The site on this target, a cytoplasmic protein from a Porticoccaceae bacterium, poses a problem of mixed chemistry. Nonpolar side chains from loops (I2, I4, L9), a helix (I13, I17) and strands (Y56, C63) lie alongside serines and acidic residues such as E20 and E61. A binder has to cover the greasy surface while providing for any polar group that it takes away from water.

Target sequence: MIKIPIESLDRSIIFSIIEEFVLREGTDYGAYEVNFQSKIDEIYRKLESDEYSISYDESTESCTIIANVSLDKYCN

Starting nanobody sequence: DVQLVESGGGVVQPGGSLRLSCVASGYTSSIFIMGWYRQAPGKEREKVAHIYIDGSTSYADSAKGRFTISRDESKNTVYLQMNSLRPEDTAAYYCRAFSLLTNAHYWGQGTLVTVSS

Predicted complex (target, then binder):
Amino acid sequence: MIKIPIESLDRSIIFSIIEEFVLREGTDYGAYEVNFQSKIDEIYRKLESDEYSISYDESTESCTIIANVSLDKYCN
Amino acid sequence: DVQLVESGGGVVQPGGSLRLSCVASGYTSSIFIMGWYRQAPGKEREKVAHIYIDGSTSYADSAKGRFTISRDESKNTVYLQMNSLRPEDTAAYYCRAFSLLTNAHYWGQGTLVTVSS
Repeated sequence: MIKIPIESLDRSIIFSIIEEFVLREGTDYGAYEVNFQSKIDEIYRKLESDEYSISYDESTESCTIIANVSLDKYCN
Repeated sequence: DVQLVESGGGVVQPGGSLRLSCVASGYTSSIFIMGWYRQAPGKEREKVAHIYIDGSTSYADSAKGRFTISRDESKNTVYLQMNSLRPEDTAAYYCRAFSLLTNAHYWGQGTLVTVSS
């Protein structure tokens, strides 16, 4: 996996990535508007705090959002 | 929503040089990777070079030392400078881009390079 530094991305692109990720990974948003935006804001905060990373996976040739402790496990 | 147009292919003698160009249009601000791939007759398409949004590059072993990927100041045009060309470099060369916005890859139509004596 290749970590994508969020400081090199426009904020609008970062939010588009987060939104796509939440829609792809989510299965139920009963109070859709509230839960959806709340999840986006949570992920953005974790990207800012370096708890999460936007990463490019060369094996799938696609990007995703992953917790940095999981990246450490992949790298050993 | 990204379109790629290659140019600069042609016929050259062994040892010669060519410069390929790829012009990107559409929503280009989301492009994370641009690069060059090639496909020789009867072979699978293979990576030649990538250039990333931060300007870093990577090359296939067959291209190292002979080929250079670069990008203009607008970041909408990517080049492949090919030096010391060999007959085995004969292939269709394709531009490829990866968009962070769509999480998808885009391909050009290709430009033909023929290296023959």

Residues are numbered sequentially along each chain, without any antibody numbering scheme. All complexes described here were predicted, and every effect on binding was computed from those models rather than measured. Each step was compared with the reference, meaning the best design up to that point, initially the starting nanobody.

The first step was I33->G in the binder's CDR1, where the isoleucine rested against the target's Y56. The mutation was predicted to impair binding severely. The variant could not be placed on the target with confidence, so its contacts are unknown. Glycine has no side chain to cover an aromatic ring and also loosens the backbone, and either could have contributed.

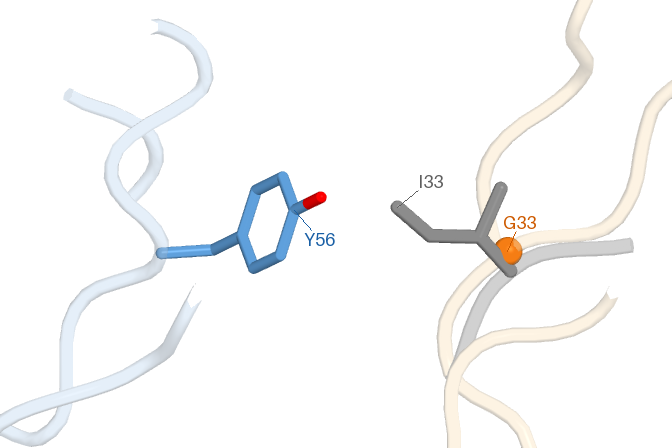
I33->G beside target Y56, with the old side chain in gray, the new residue in orange and the target in blue. Throughout, dashed lines are the polar contacts of just the one model drawn; the text counts only contacts that most of the models share.

In CDR3, N103->V replaced an asparagine that formed a hydrogen bond to the backbone of target C63. Predicted affinity decreased, and no reliable complex emerged. Valine is close to asparagine in size, but its side chain can neither donate nor accept a hydrogen bond, which probably left the target's backbone without a partner.

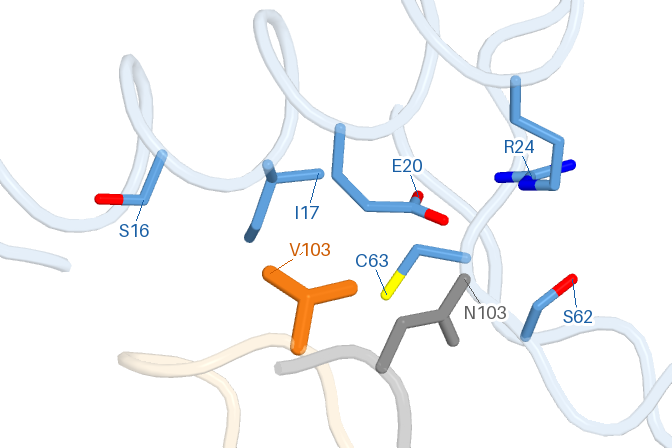
N103->V near target S16, I17, E20, R24, S62 and C63.

The mutation Y52->T removed a CDR2 ring that lay against I2, near the target's N terminus. The predicted effect was neutral, and the reference was kept. Threonine made no lasting contact with the target, so the contact with I2 seems to have been worth little.

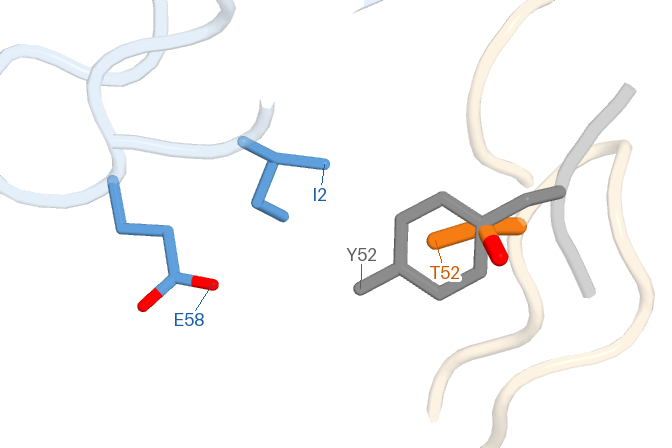
Y52->T with target I2 and E58.

Next came R96->Q, at the base of CDR3, where the arginine formed a salt bridge with target E61. The calculation disfavored it and gave no dependable binding geometry. Glutamine can still form hydrogen bonds, but it is shorter and uncharged, which suggests that polarity alone was not enough opposite this carboxylate.

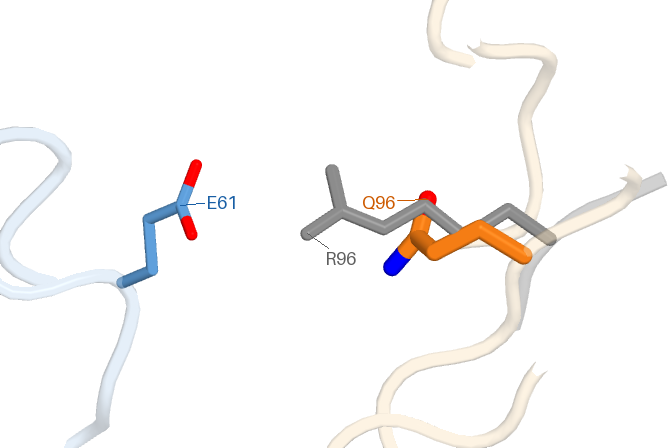
R96->Q opposite target E61.

With S29->T, a methyl group was added to a CDR1 serine that only grazed target I13. Predicted affinity was essentially unchanged, and the mutation was not retained. The threonine had no consistent contact with the target, as might be expected of a small change at the rim of an interface.

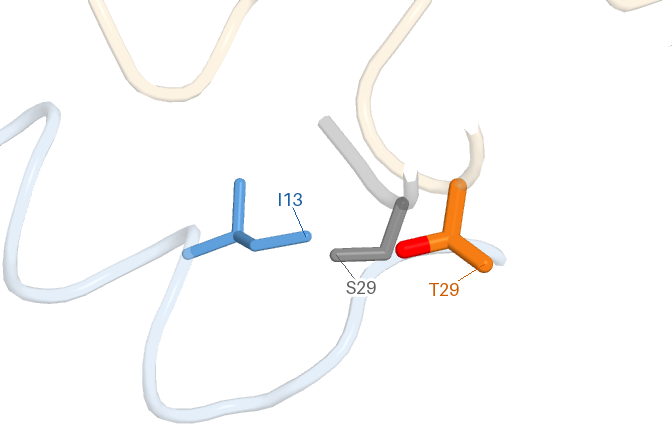
S29->T near target I13.

The binder's N103, with its hydrogen bond to the C63 backbone, was then changed by N103->E. This was computed to be strongly unfavorable, and the position of the binder became uncertain. Like valine, glutamate lacks the amide's hydrogen bond donor. It also brings a negative charge close to target E20, and repulsion could explain why it fared worse than valine.

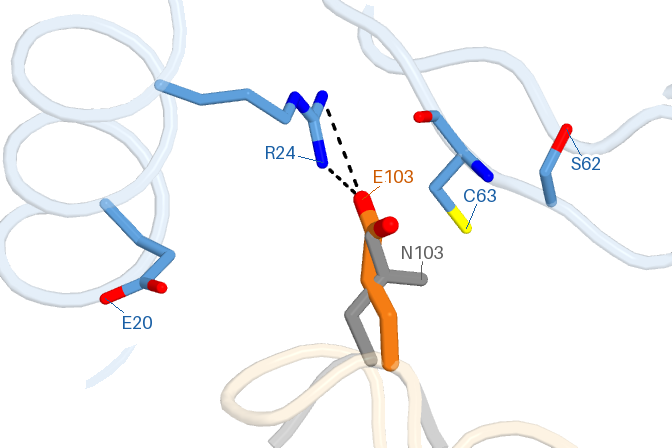
N103->E among target E20, R24, S62 and C63.

The neighboring CDR3 residue, which had no regular contact with the target, was altered by A104->G. The calculation was indifferent, and alanine stayed. Glycine made no contact either, and the loop apparently tolerated the loss of a methyl group here.

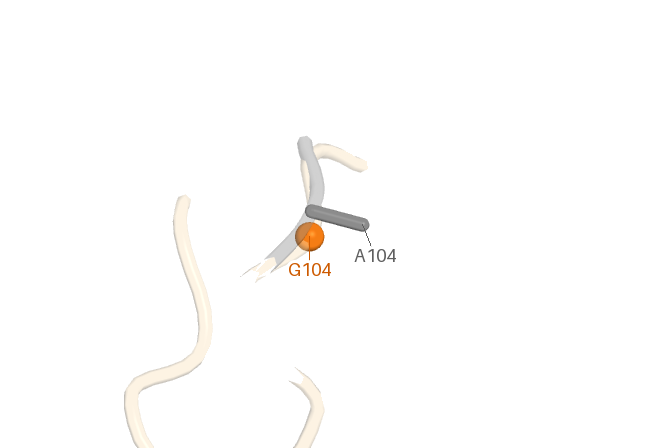
A104->G, with no target residue near enough to be shown.

R96->I put a branched hydrocarbon in place of the arginine paired with target E61. The predicted effect was negative, with no trustworthy model of the complex. A polar and a nonpolar replacement had now both fallen short, and the simplest inference is that this position needed the charge and reach of arginine.

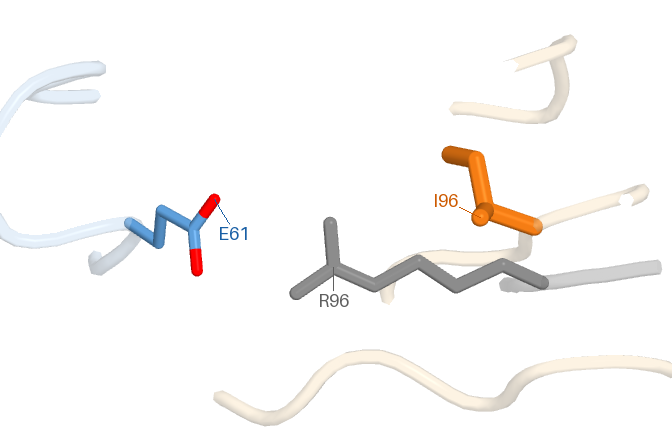
R96->I opposite target E61.

The step L101->F concerned a CDR3 leucine that only brushed S16 on the target's helix. It was predicted to improve binding, and the variant became the reference. The phenylalanine lay against S12, I13 and S16, and its backbone formed a hydrogen bond with S16. In CDR1, the binder's Y27 also gained a hydrogen bond to S12. The broad ring probably covered more of the helix than leucine could, and may have seated the neighboring loop better as well.

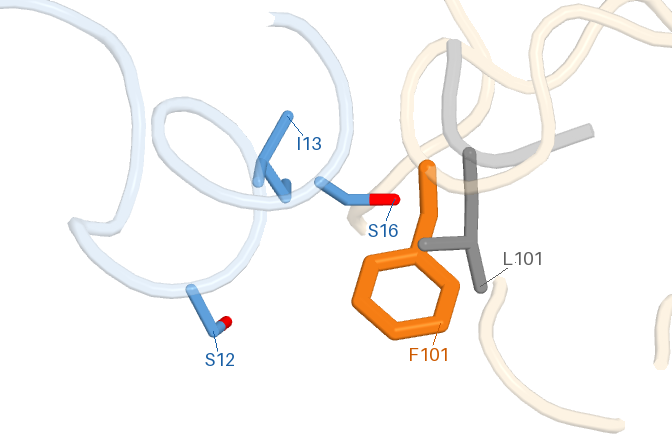
L101->F along target S12, I13 and S16.

Two CDR1 mutations were made together in F32->Y/M34->I. The phenylalanine had been in contact with target I4 and Y56, while the methionine had no persistent partner on the target. Predicted affinity increased, and both mutations were carried forward. Y32 touched the same two residues, and I34 stayed out of the interface, so the contacts do not explain the gain. Neither mutation was tried alone, and the credit belongs to the pair.

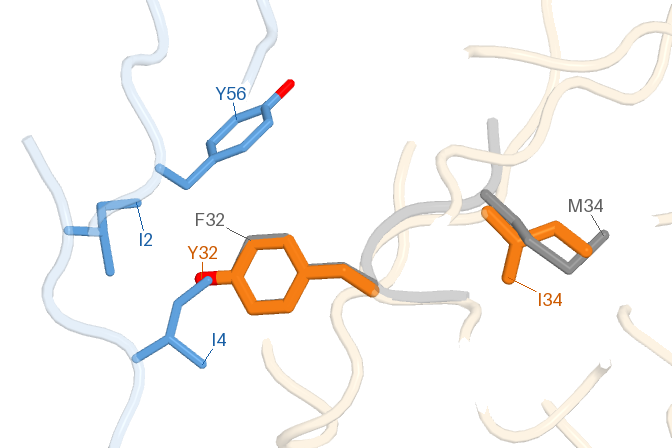
F32->Y/M34->I with target I2, I4 and Y56.

On this new reference, F101->L restored the original leucine in place of the ring that covered target S12, I13 and S16. The reversal was disfavored by the calculation, so F101 remained. Leucine touched only S16 and lacked the backbone hydrogen bond. Agreement in both directions, on two backgrounds, supports the idea that the larger, flatter side chain suited this face of the helix.

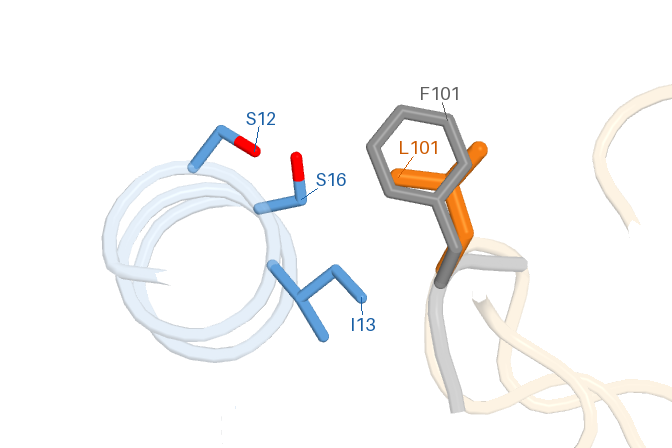
F101->L along target S12, I13 and S16.

In CDR1, S30->F enlarged a serine that by then sat against target I13. The predicted effect was strongly negative, and the modelling did not settle on a credible complex. Phenylalanine is chemically a reasonable partner for isoleucine, but a serine already in contact may have left no room for a ring.

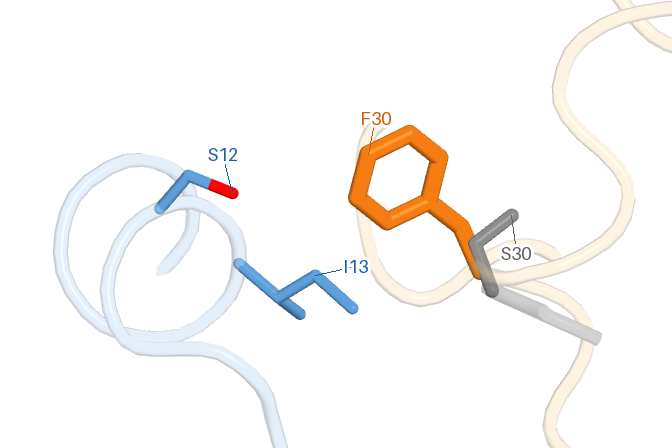
S30->F beside target S12 and I13.

F98->L changed the CDR3 residue that lay over the target's strands at Y56, S62 and C63. Predicted affinity decreased sharply, and the variant had no well-defined placement. Since leucine is also hydrophobic, the loss points to size and shape: a flat ring probably fitted this surface in a way that a smaller, branched side chain could not.

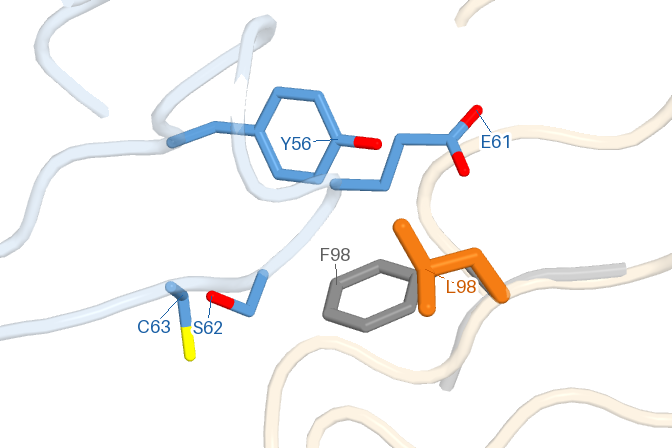
F98->L overlaid on the reference complex, with target Y56, E61, S62 and C63.

The following step, I53->M, involved a CDR2 isoleucine that had no sustained contact with the target. It was computed to be favorable and was adopted into the reference. The methionine reached target L9. Its longer, unbranched and flexible side chain seems to have bridged a gap that isoleucine could not, extending the nonpolar contact.

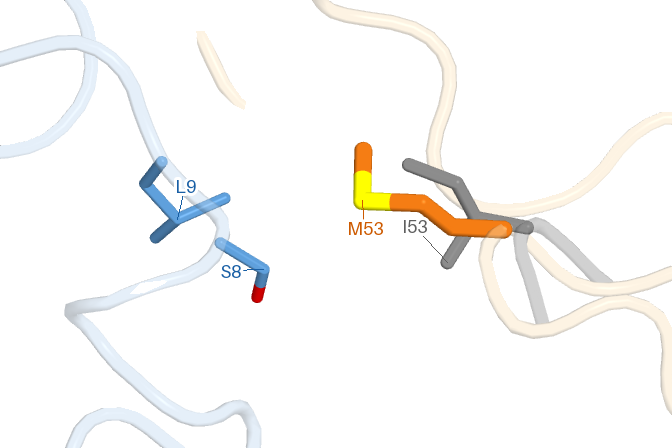
I53->M near target S8 and L9.

F98->D exchanged the ring on target Y56, S62 and C63 for a short acidic side chain. This was predicted to impair binding greatly, and no convincing complex was obtained. Aspartate would be costly to strip of water here and would lie near target E61. However, uncharged leucine had also done very poorly, so the missing ring may be explanation enough.

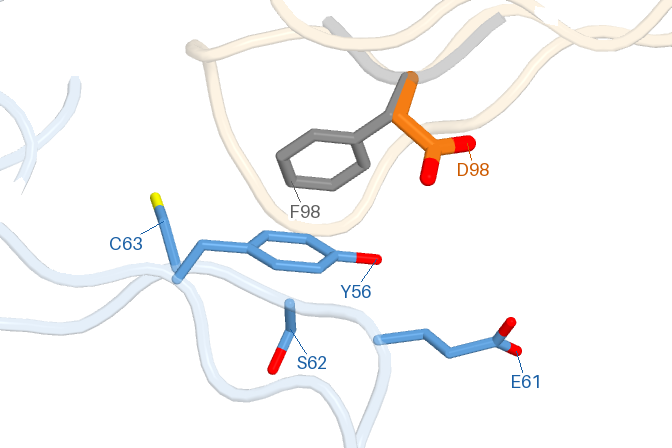
F98->D overlaid on the reference complex, with target Y56, E61, S62 and C63.

S30->F was then tried on the reference containing M53, again replacing the serine next to target I13. The calculation strongly disfavored it. This time the contacts could be read: F30 touched I13, and the binder's H105 gained packing against E61. However, the binder's Y27 lost both its hydrogen bond to S12 and its contact with I13, and L100 lost its contact with I4. The ring seems to have taken its place at the expense of its neighbors, which fits the crowding suspected earlier.

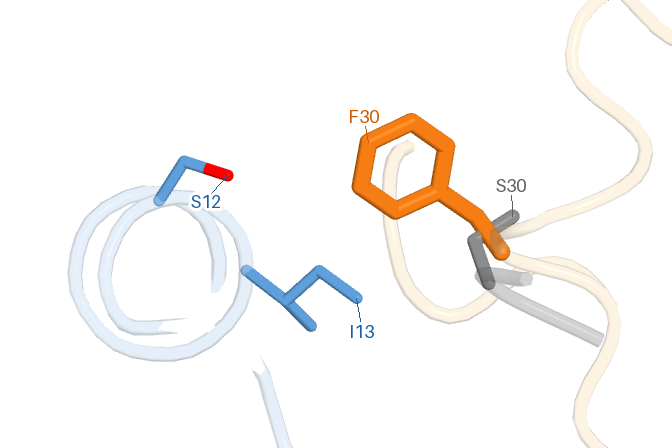
S30->F on the M53 background, beside target S12 and I13.

The double mutation R96->H/H105->R swapped two CDR3 residues that both engaged target E61, the arginine through its salt bridge and the histidine through a hydrogen bond to the backbone. It was computed to be highly unfavorable and left the binding geometry unresolved. Histidine is shorter than arginine and mostly uncharged at neutral pH, and an arginine at 105 evidently did not compensate. The placement of the charge probably mattered, although the two mutations cannot be judged separately.

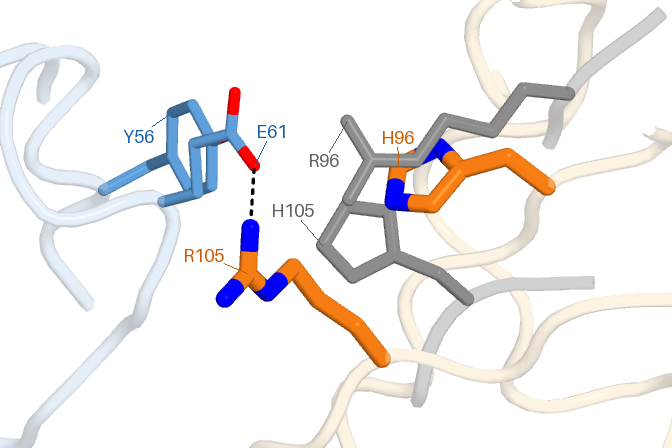
R96->H/H105->R with target Y56 and E61.

L100->Y altered a CDR3 leucine nestled among target I4, L9, I13, I17 and C63. Predicted affinity decreased steeply. The binder shifted on the target, and the tyrosine touched only I4 and S8. New contacts appeared from binder Y32 to I2 and from F101 to L9, along with a hydrogen bond from Y52 to E58. Meanwhile Y27 let go of S12 and I13, and Y32 of I4. The hydrophobic pocket was probably too tight for a ring carrying a hydroxyl, and the contacts made in the shifted position did not make up for leaving it.

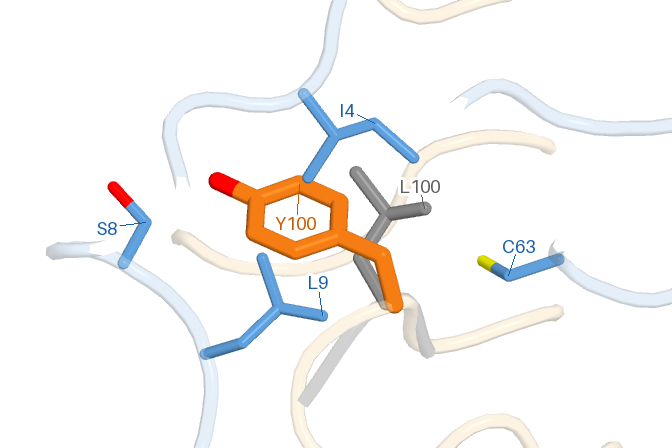
L100->Y with target I4, S8, L9 and C63, the previous binder superimposed on the variant's pose.

In S29->F, the residue replaced was a CDR1 serine in glancing contact with target D10 and I13. The predicted effect was negative and large, and the complex could not be modelled reliably. Threonine had been tolerated here, so bulk is the likely difficulty, whether by crowding the target or by distorting the loop. Light contact did not necessarily mean free space.

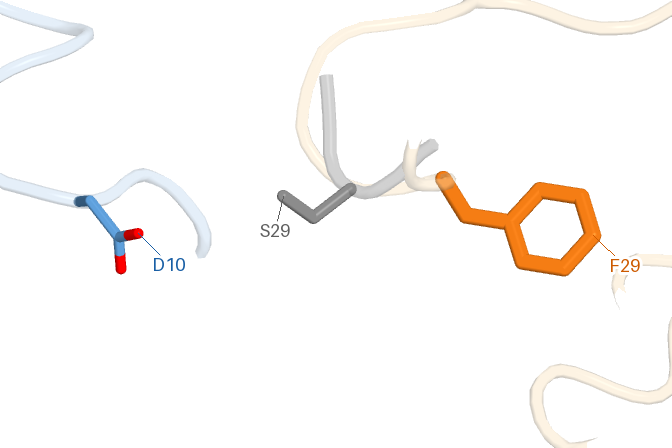
S29->F near target D10.

The best design overall was the reference established by I53->M, which carried F32->Y/M34->I/I53->M/L101->F relative to the start. Its interface was predicted with confidence, and the calculation favored it over the starting nanobody by a wide margin.

Final nanobody sequence: DVQLVESGGGVVQPGGSLRLSCVASGYTSSIYIIGWYRQAPGKEREKVAHIYMDGSTSYADSAKGRFTISRDESKNTVYLQMNSLRPEDTAAYYCRAFSLFTNAHYWGQGTLVTVSS

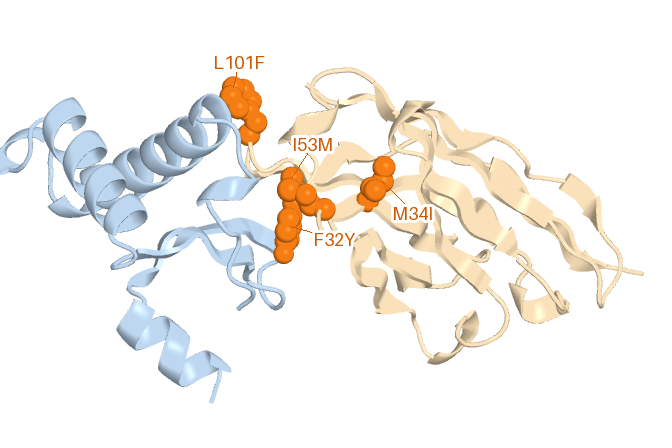
The whole final complex, with the target in pale blue, the binder in pale orange and the side chains that differ from the start as orange spheres.

What the predictions favored against this target was a closely fitted hydrophobic center, supplied mainly by CDR3. Binder position 100 called for a compact aliphatic side chain, leucine, in the pocket formed by target I4, L9, I13, I17 and C63. Phenylalanine was preferred on either side, at 98 over the strands and at 101 along the helix. Around this center, binder I33 covered target Y56, M53 reached L9, and Y27 met S12 and I13. Y32 lay on I4 and Y56, and was favored in combination with I34.

The predictions also favored specific polar partners for the target's strand. These were an arginine at 96 for the E61 carboxylate and an asparagine at 103 for the C63 backbone, which in the final model also formed a hydrogen bond to E20. H105 bonded to the E61 backbone, though it was never changed alone. Binder positions 29 and 30 were best kept small, whereas 52 and 104 tolerated the smaller residues tried. The changes to avoid, according to the calculations, were bulky rings at 29, 30 or 100, smaller side chains at 33, 98 or 101, acidic residues at 98 or 103, and loss of the arginine at 96 or the amide at 103.